The target was a bacterial 3-hydroxybutyrate dehydrogenase.

Target sequence: MLNLMLRAPFYLSKLTIPHMRNSREGTGAIGNMASIHAHISTLNKPVYNITKFGLRALTQSIAAEGEGKIRSFTVSTGFVKTALTLNQIPAQADQRGITPEEVVRDVMLGPSRVKEMMSPIEVANLFLFGFSRHAKYLIGGDLLFDGGVVKTYAQRKAG

Starting minibinder: GEEDDEEDEELLEELEDFVDFFEEEGVFAAPLPLEDGDTPDPVVVQAPPDDDPEDIELWKDVLVELFKRMSKEGKKDSLKFLNEIKKRLE

Computed backbone of the complex, before any changes:
Amino acid sequence: MLNLMLRAPFYLSKLTIPHMRNSREGTGAIGNMASIHAHISTLNKPVYNITKFGLRALTQSIAAEGEGKIRSFTVSTGFVKTALTLNQIPAQADQRGITPEEVVRDVMLGPSRVKEMMSPIEVANLFLFGFSRHAKYLIGGDLLFDGGVVKTYAQRKAG
Amino acid sequence: GEEDDEEDEELLEELEDFVDFFEEEGVFAAPLPLEDGDTPDPVVVQAPPDDDPEDIELWKDVLVELFKRMSKEGKKDSLKFLNEIKKRLE
């Protein structure tokens, strides 16, 4: 598992970087889809956590070797509105004896300061920004769009 | 707008076939031409394979959304590049 999850993005980068170097300007960019779990561990998944953290390290290595011509960055999100994510809400509401709205607000987005899930469109917008001329200084960095889960102190809400 | 919407839908279906192939091989990539029409810098979106179905579904949704925002020439160039990657993985 660890070799596959790290080897695949490394191998794909090796296939794509020569294409970028042979382009008209010799420039290009690689956007890697990460997660809040590239920043903060989850229980019972140590290999998964190592792999997600390692994706950020790979991104920095690609950026360093790209010497300003080939950029790389990660996009790190929390819960996103996919069909699979939405379909789990009723089962969790039944299992916990709470409303679907409480599952979203208090369980899924409990540590988030933003109580709405992102859409795949909003995630795509982050990649579009990261690839654009407006992000030329985004070299090896991370677009962490998780509603503050990683960077703010998790607290119980006052009554 | 005034482009052939039926041709765009055929290109999207072709992308979805590549996404299915890449999911089976545990590799997700799309070269996306961005900005300035037919001659943008090459860019690649990639996701590491993992066993989380939510991650897999998110990667597919994001790739499709990015593809829809490309020019028609960019879509064709991306599919040509994806076919080249597919051959190297086979």

Every structure and binding outcome here was predicted from a modeled interface, and none was measured.

## Candidate 1: P48V

The first mutation, P48V, replaced a binder loop proline that rested against target P9 and L55. Its effect on binding was predicted to be neutral, so the starting design remained the template. The valine kept target L55 and exchanged P9 for M5 and T51, apparently an even trade of small nonpolar contacts.

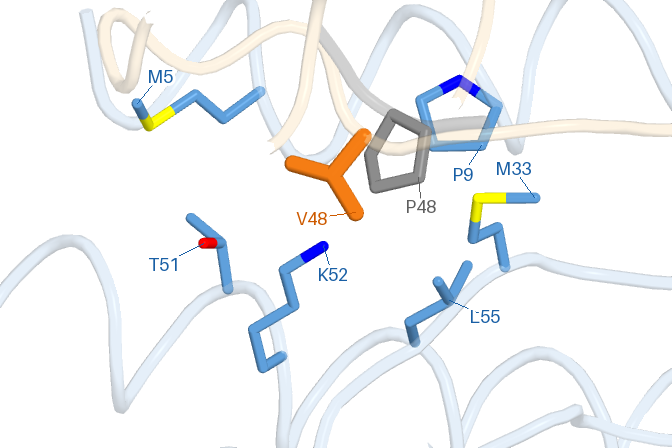
P48V near target M5, P9, T51 and L55, with the old side chain gray, the new one orange and target residues blue. Only one of the repeated predictions is pictured each time, with dashes for its possible hydrogen bonds; a bond that most other predictions lack is treated as absent in the text.

## Candidate 2: P40E, V44L, P49G

Binder P40 had no lasting target contact, V44 lay in the second strand against target T16 and M20, and loop residue P49 met target L4, M5 and A8. The binder was altered by P40E, V44L and P49G. Its predicted grip stayed much as it was, and the template was kept.

The glutamate found no partner, and the glycine only grazed the target. The leucine traded target M20 for I30 but retained the backbone hydrogen bonds to target A29 and G31, which may have mattered more.

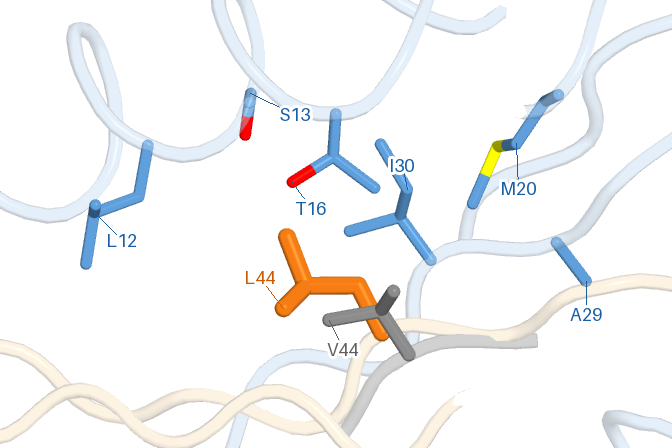
V44L beside target T16, M20, A29 and I30.

## Candidate 3: P42I, P48V, L66I

Binder P42, in the second strand, touched target H19, M20 and S23. P48 met target P9 and L55, while L66, in the second helix, met target A124, F127 and L128. With P42I, P48V and L66I made, binding was expected to be better, and this candidate became the template.

Binder I42 added a backbone hydrogen bond to target T27, V48 sat against target T51 and L55, and I66 gave up target F127. Proline lacks a backbone NH, so replacing it plausibly extended the strand pairing. P48V alone had been neutral, but neither of the other mutations was isolated.

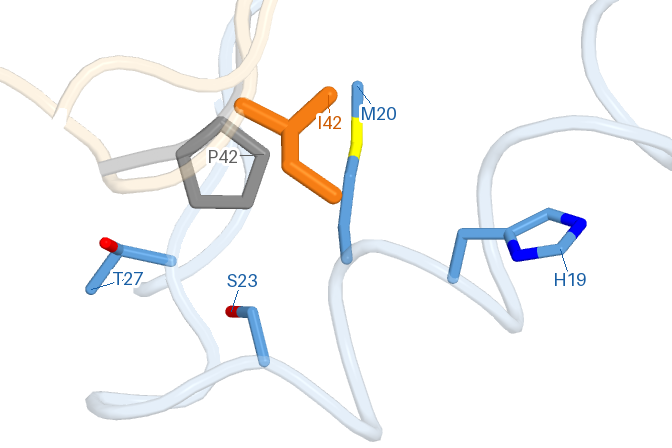
P42I beside target H19, M20, S23 and T27.

## Candidate 4: D50P

Binder loop residue D50 touched target Y48 and formed a salt bridge with target K52. What was modeled here was D50P, and it appeared to leave binding unaffected, so it was not adopted. The proline lay against target Y48 and T51, and the binder gained contacts with target Y11, perhaps offsetting the lost charge pair.

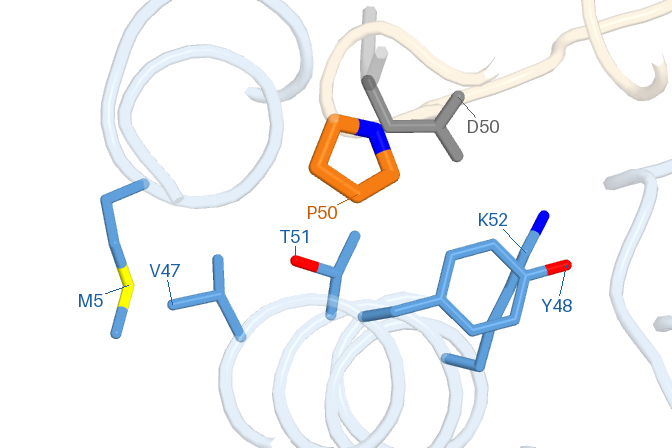
D50P near target Y48, T51 and K52.

## Candidate 5: V27L

In the binder's first strand, V27 leaned on target L12. For the V27L variant, predicted binding persisted essentially unchanged, as did the template. Leucine reached the same partner and nothing new, suggesting that the extra carbon had little to add.

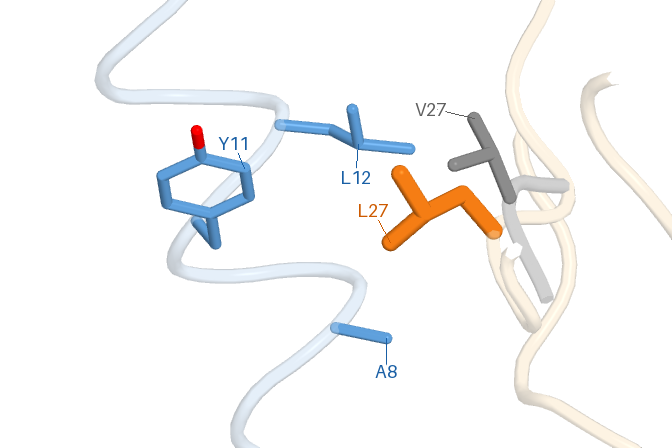
V27L near target A8, Y11 and L12.

## Candidate 6: V62F

V62, in the binder's second helix, nestled among target M33, V123, A124 and F127. Introduced into the binder, V62F gave a severely compromised predicted affinity and was discarded.

The ring had the same neighbors, but hydrogen bonds from binder I42 to target T27 and from binder E57 to target T82 disappeared. The hydrophobic pocket was probably too tight for phenylalanine, which would have pushed the binder out of position.

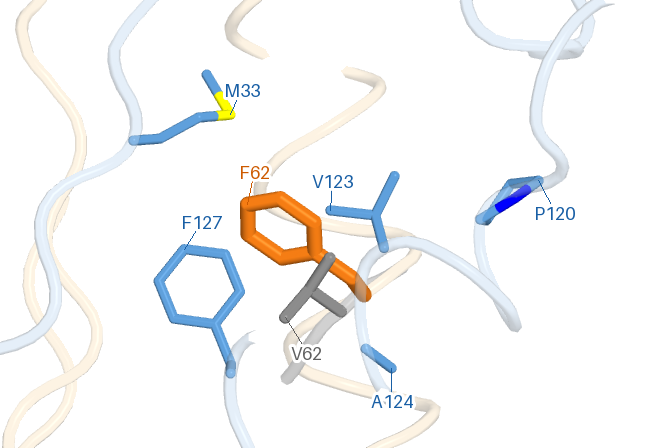
V62F among target M33, V123, A124 and F127.

## Candidate 7: V44L, A47K, L79I

Binder V44 contacted target T16, M20 and I30, loop residue A47 brushed target M33, and L79 in the third helix had no regular partner. Together, V44L, A47K and L79I were predicted to be detrimental to binding, and the template stood.

The leucine lost target M20, the lysine only skimmed target P9 and M33, and the isoleucine stayed clear of the target. An unpaired charge beside nonpolar residues may have been costly, though the contacts did not single out a cause.

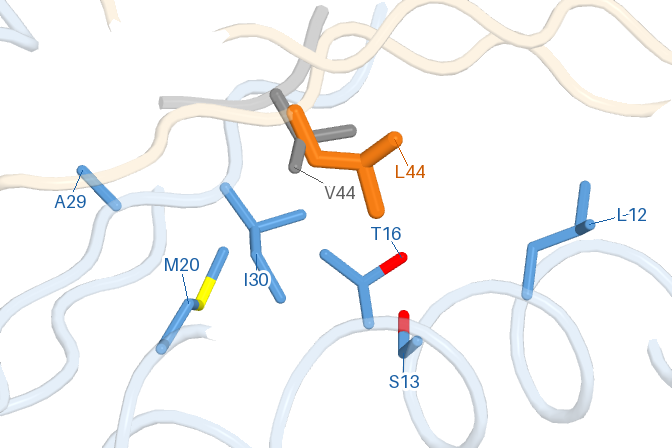
V44L beside target T16, M20, A29 and I30.

## Candidate 8: D41I

Binder loop residue D41 hydrogen-bonded to target S23 through T27 and formed a salt bridge with target R24. The binder was altered by D41I. Its modeled grip was thereby loosened, and the mutation was dropped.

The isoleucine lay against target H19 and M20 instead, and binder I42 lost its backbone bond to target T27. Nonpolar contact seemingly could not replace a carboxylate anchoring this polar target loop.

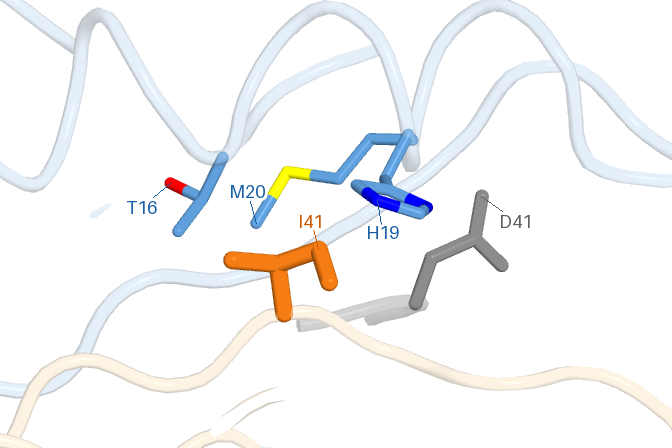
D41I near target T16, H19 and M20, with the old binder laid onto the new pose.

## Candidate 9: P49G

In the template, binder P49 touched only target A8. With P49G made, binding was likely to be comparable, and the proline was retained. Glycine made no persistent contact, which suggested that this loop position contributed little.

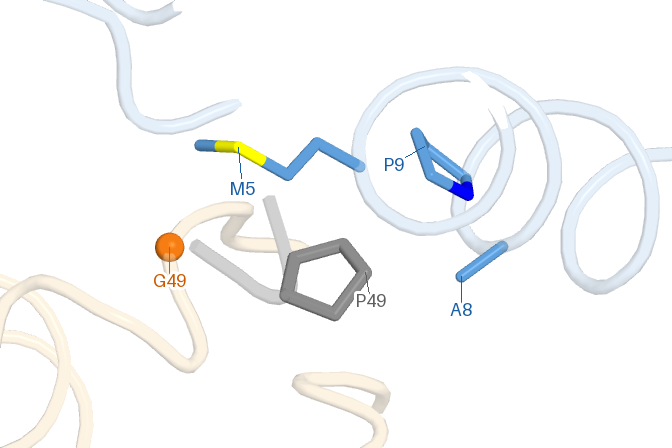
P49G near target M5, A8 and P9.

## Candidate 10: R88I

R88, in the binder's third helix, rested on target L15. The mutation modeled in this case was R88I, and it appeared to make little difference to binding, leaving the template in place. Isoleucine just brushed target K14, L15 and H19, so the arginine's contact had probably been of modest value.

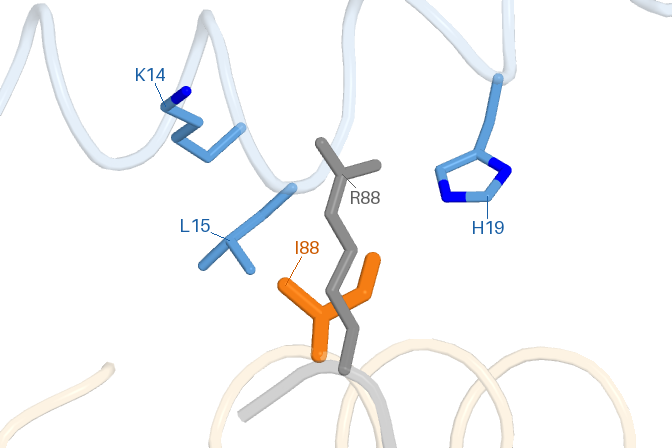
R88I near target K14, L15 and H19.

## Candidate 11: F28L, E54L, L58F

F28, in the binder's first strand, grazed target L12. In the second helix, E54 touched target L84 and hydrogen-bonded to target T85, while L58 sat among target M33, V80, T82 and P120. For the F28L, E54L and L58F variant, predicted binding deteriorated sharply, and none was carried forward.

Both new leucines made little or no contact. Binder F58 spread over more target residues but left M33, and binder D55 and E57 lost polar bonds to target Y48, K52 and T82. The ring may have displaced the helix, although the loss of the glutamate could also have contributed.

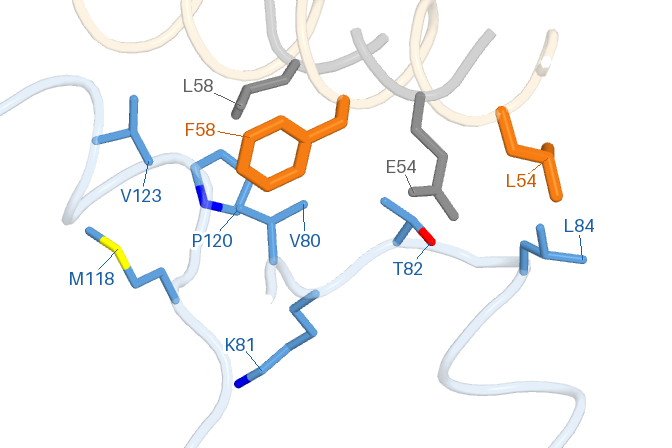
L58F and E54L near target V80, T82, L84 and P120.

## Candidate 12: V43I

V43, in the binder's second strand, lay against target F131. Introduced into the binder, V43I gave a conserved predicted affinity and was not taken up. Isoleucine met the same ring, and either branched, strand-favoring side chain seemed adequate.

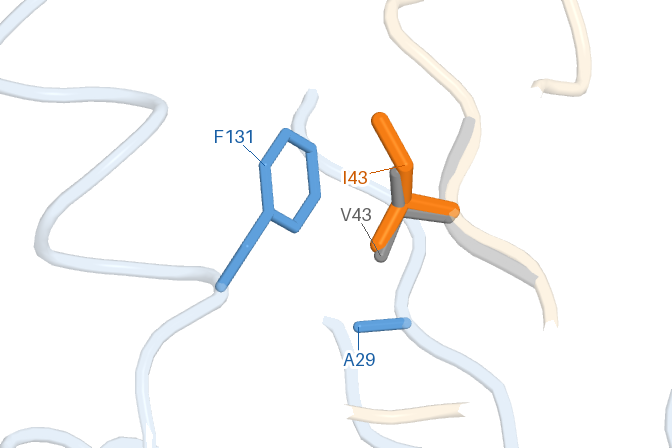
V43I beside target A29 and F131.

## Candidate 13: I66W

I66, in the binder's second helix, contacted target A124 and L128. For binding to the target, I66W was predicted to be strongly detrimental, so isoleucine stayed. Tryptophan left target A124 and met F127, L128 and F131. Despite those hydrophobic partners, the indole was probably too bulky for a site that had accommodated leucine and isoleucine.

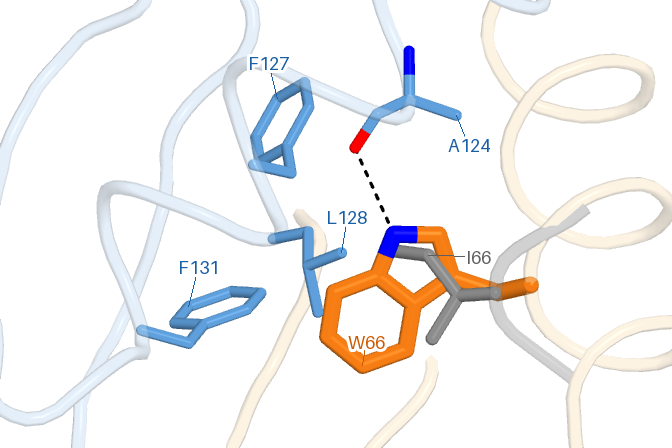
I66W among target A124, F127, L128 and F131.

## Candidate 14: V44L, D52T, D55N

Binder V44 touched target T16, M20 and I30, and loop residue D52 grazed target Y48. D55, in the second helix, hydrogen-bonded to that tyrosine and formed a salt bridge with target K52. The binder was altered by V44L, D52T and D55N. Its computed grip held about steady, and the template did not change.

The leucine kept its backbone bonds and target I30, while the threonine and asparagine both engaged target Y48. Binder D51 took over the salt bridge to target K52, which may have masked the loss of charge at position 55.

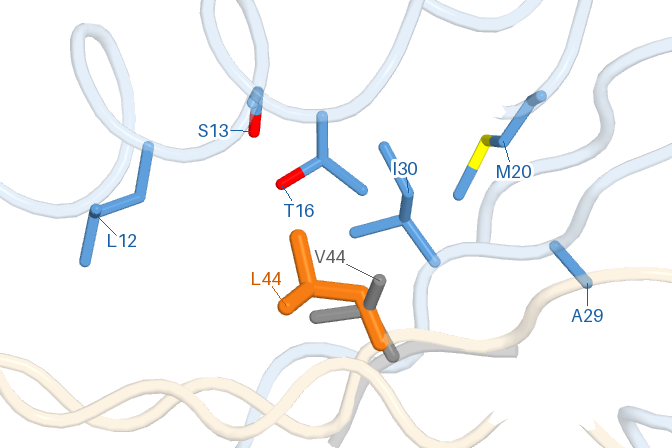
V44L beside target T16, M20, A29 and I30.

## Candidate 15: I42L

Binder I42 lay against target H19 and M20, with backbone bonds to target T27 and A29. If I42L was made, binding was expected to be similar, so the template was kept. Leucine preserved all these contacts, consistent with the backbone mattering more here than side-chain branching.

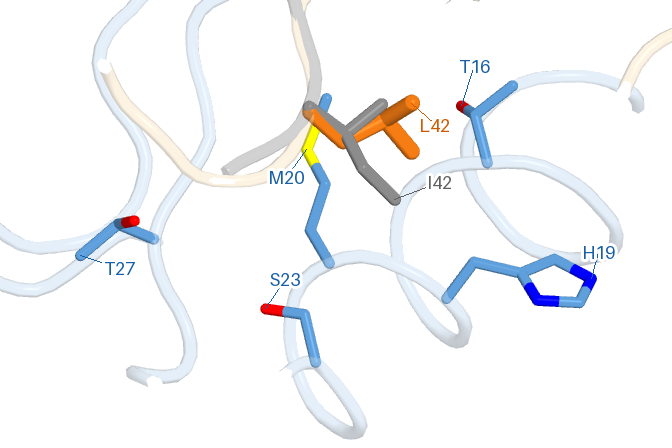
I42L beside target H19, M20 and T27.

## Candidate 16: D38L, E54Y, V62I

Binder loop residue D38 formed a salt bridge with target R133, E54 engaged target L84 and T85, and V62 filled the pocket by target M33 and F127. What was modeled was D38L with E54Y and V62I, a combination that appeared to impair binding and was set aside.

The leucine still touched target R133, without the charge pairing. The tyrosine hydrogen-bonded to the backbone of target G78 and V80, and the isoleucine kept valine's neighbors. The lost salt bridge or crowding in the pocket could each have contributed.

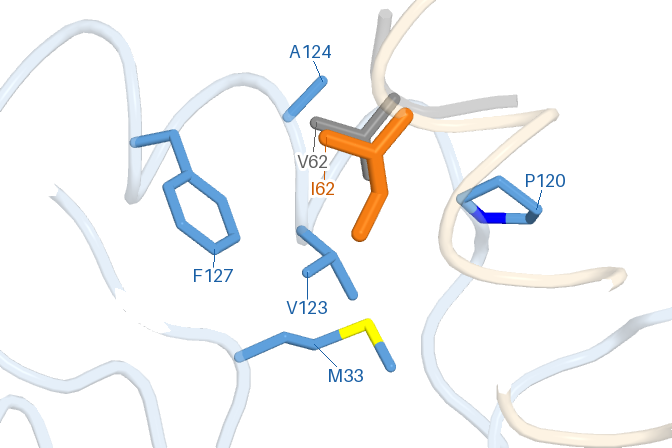
V62I among target M33, V123, A124 and F127.

## Candidate 17: P49M, D50Y, L58M

Binder P49 touched target A8, D50 engaged target Y48 and K52, and L58 met target M33, V80, T82 and P120. For the P49M, D50Y and L58M variant, binding probably deteriorated, and the template was retained.

Binder M49 found no stable partner, Y50 met target M5 and Y48, and M58 lost target T82 and P120. Binder E57 also lost its hydrogen bond to target T82. Since positions 49 and 50 had tolerated other mutations, poorer packing at 58 was a plausible but unproven cause.

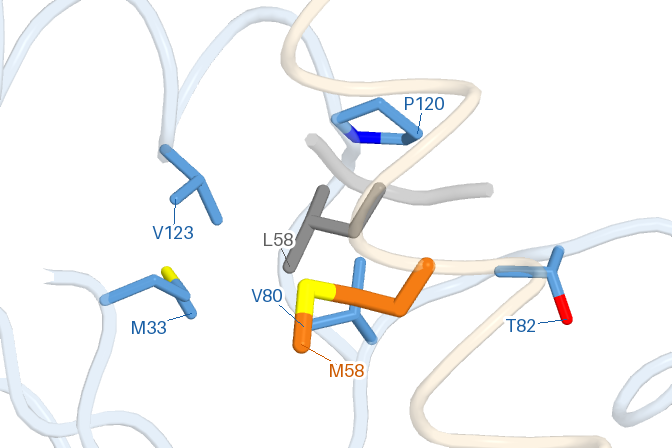
L58M among target M33, V80, T82 and P120.

## Candidate 18: R88K

Binder R88, in the third helix, lay against target L15. Introduced into the binder, R88K gave an improved predicted affinity, and this candidate became the template.

The lysine moved to target H19, resting against it and forming a hydrogen bond. That bond, which isoleucine could not offer, probably explained the gain, even though binder D41 lost its salt bridge to target R24 and V44 lost touch with target T16.

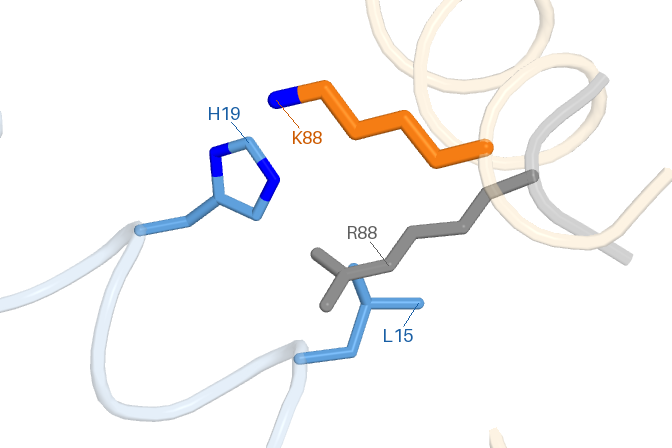
R88K near target L15 and H19.

## What the predictions favored

The best design was candidate 18, carrying P42I, P48V, L66I and R88K. It had a confidently modeled interface and was predicted to bind far better than the starting design.

Final sequence: GEEDDEEDEELLEELEDFVDFFEEEGVFAAPLPLEDGDTPDIVVVQAVPDDDPEDIELWKDVLVEIFKRMSKEGKKDSLKFLNEIKKKLE

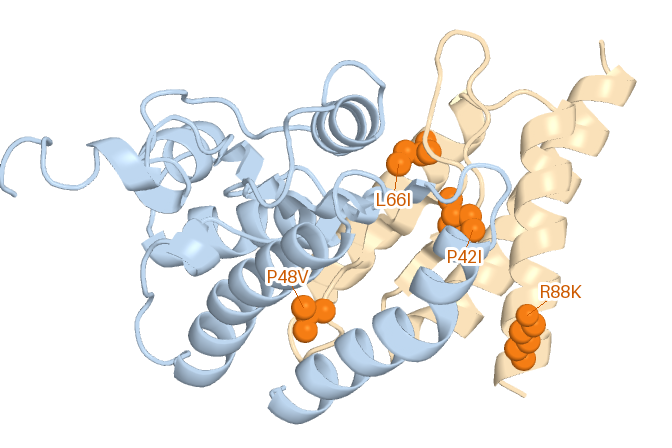
The final complex, with the target pale blue, the binder pale orange and side chains differing from the start as orange spheres.

The predictions favored a binder strand at positions 42 to 46 pairing its backbone with target T27 through M33, with isoleucine or leucine at 42 and valine or isoleucine at 43. Polar support came from binder D41 at the target's S23 to T27 loop, E57 at target T82, K88 at target H19, and an acidic residue near target K52. Binder positions 27, 48, 49 and 50 were more forgiving.

Along the binder's second helix, the models preferred moderately sized aliphatic side chains: L58, V62 and I66, facing target M33, V80 and the helix from P120 to L128. The mutations to avoid were large aromatics at 62 and 66, possibly also at 58, and a hydrophobic replacement for binder D41.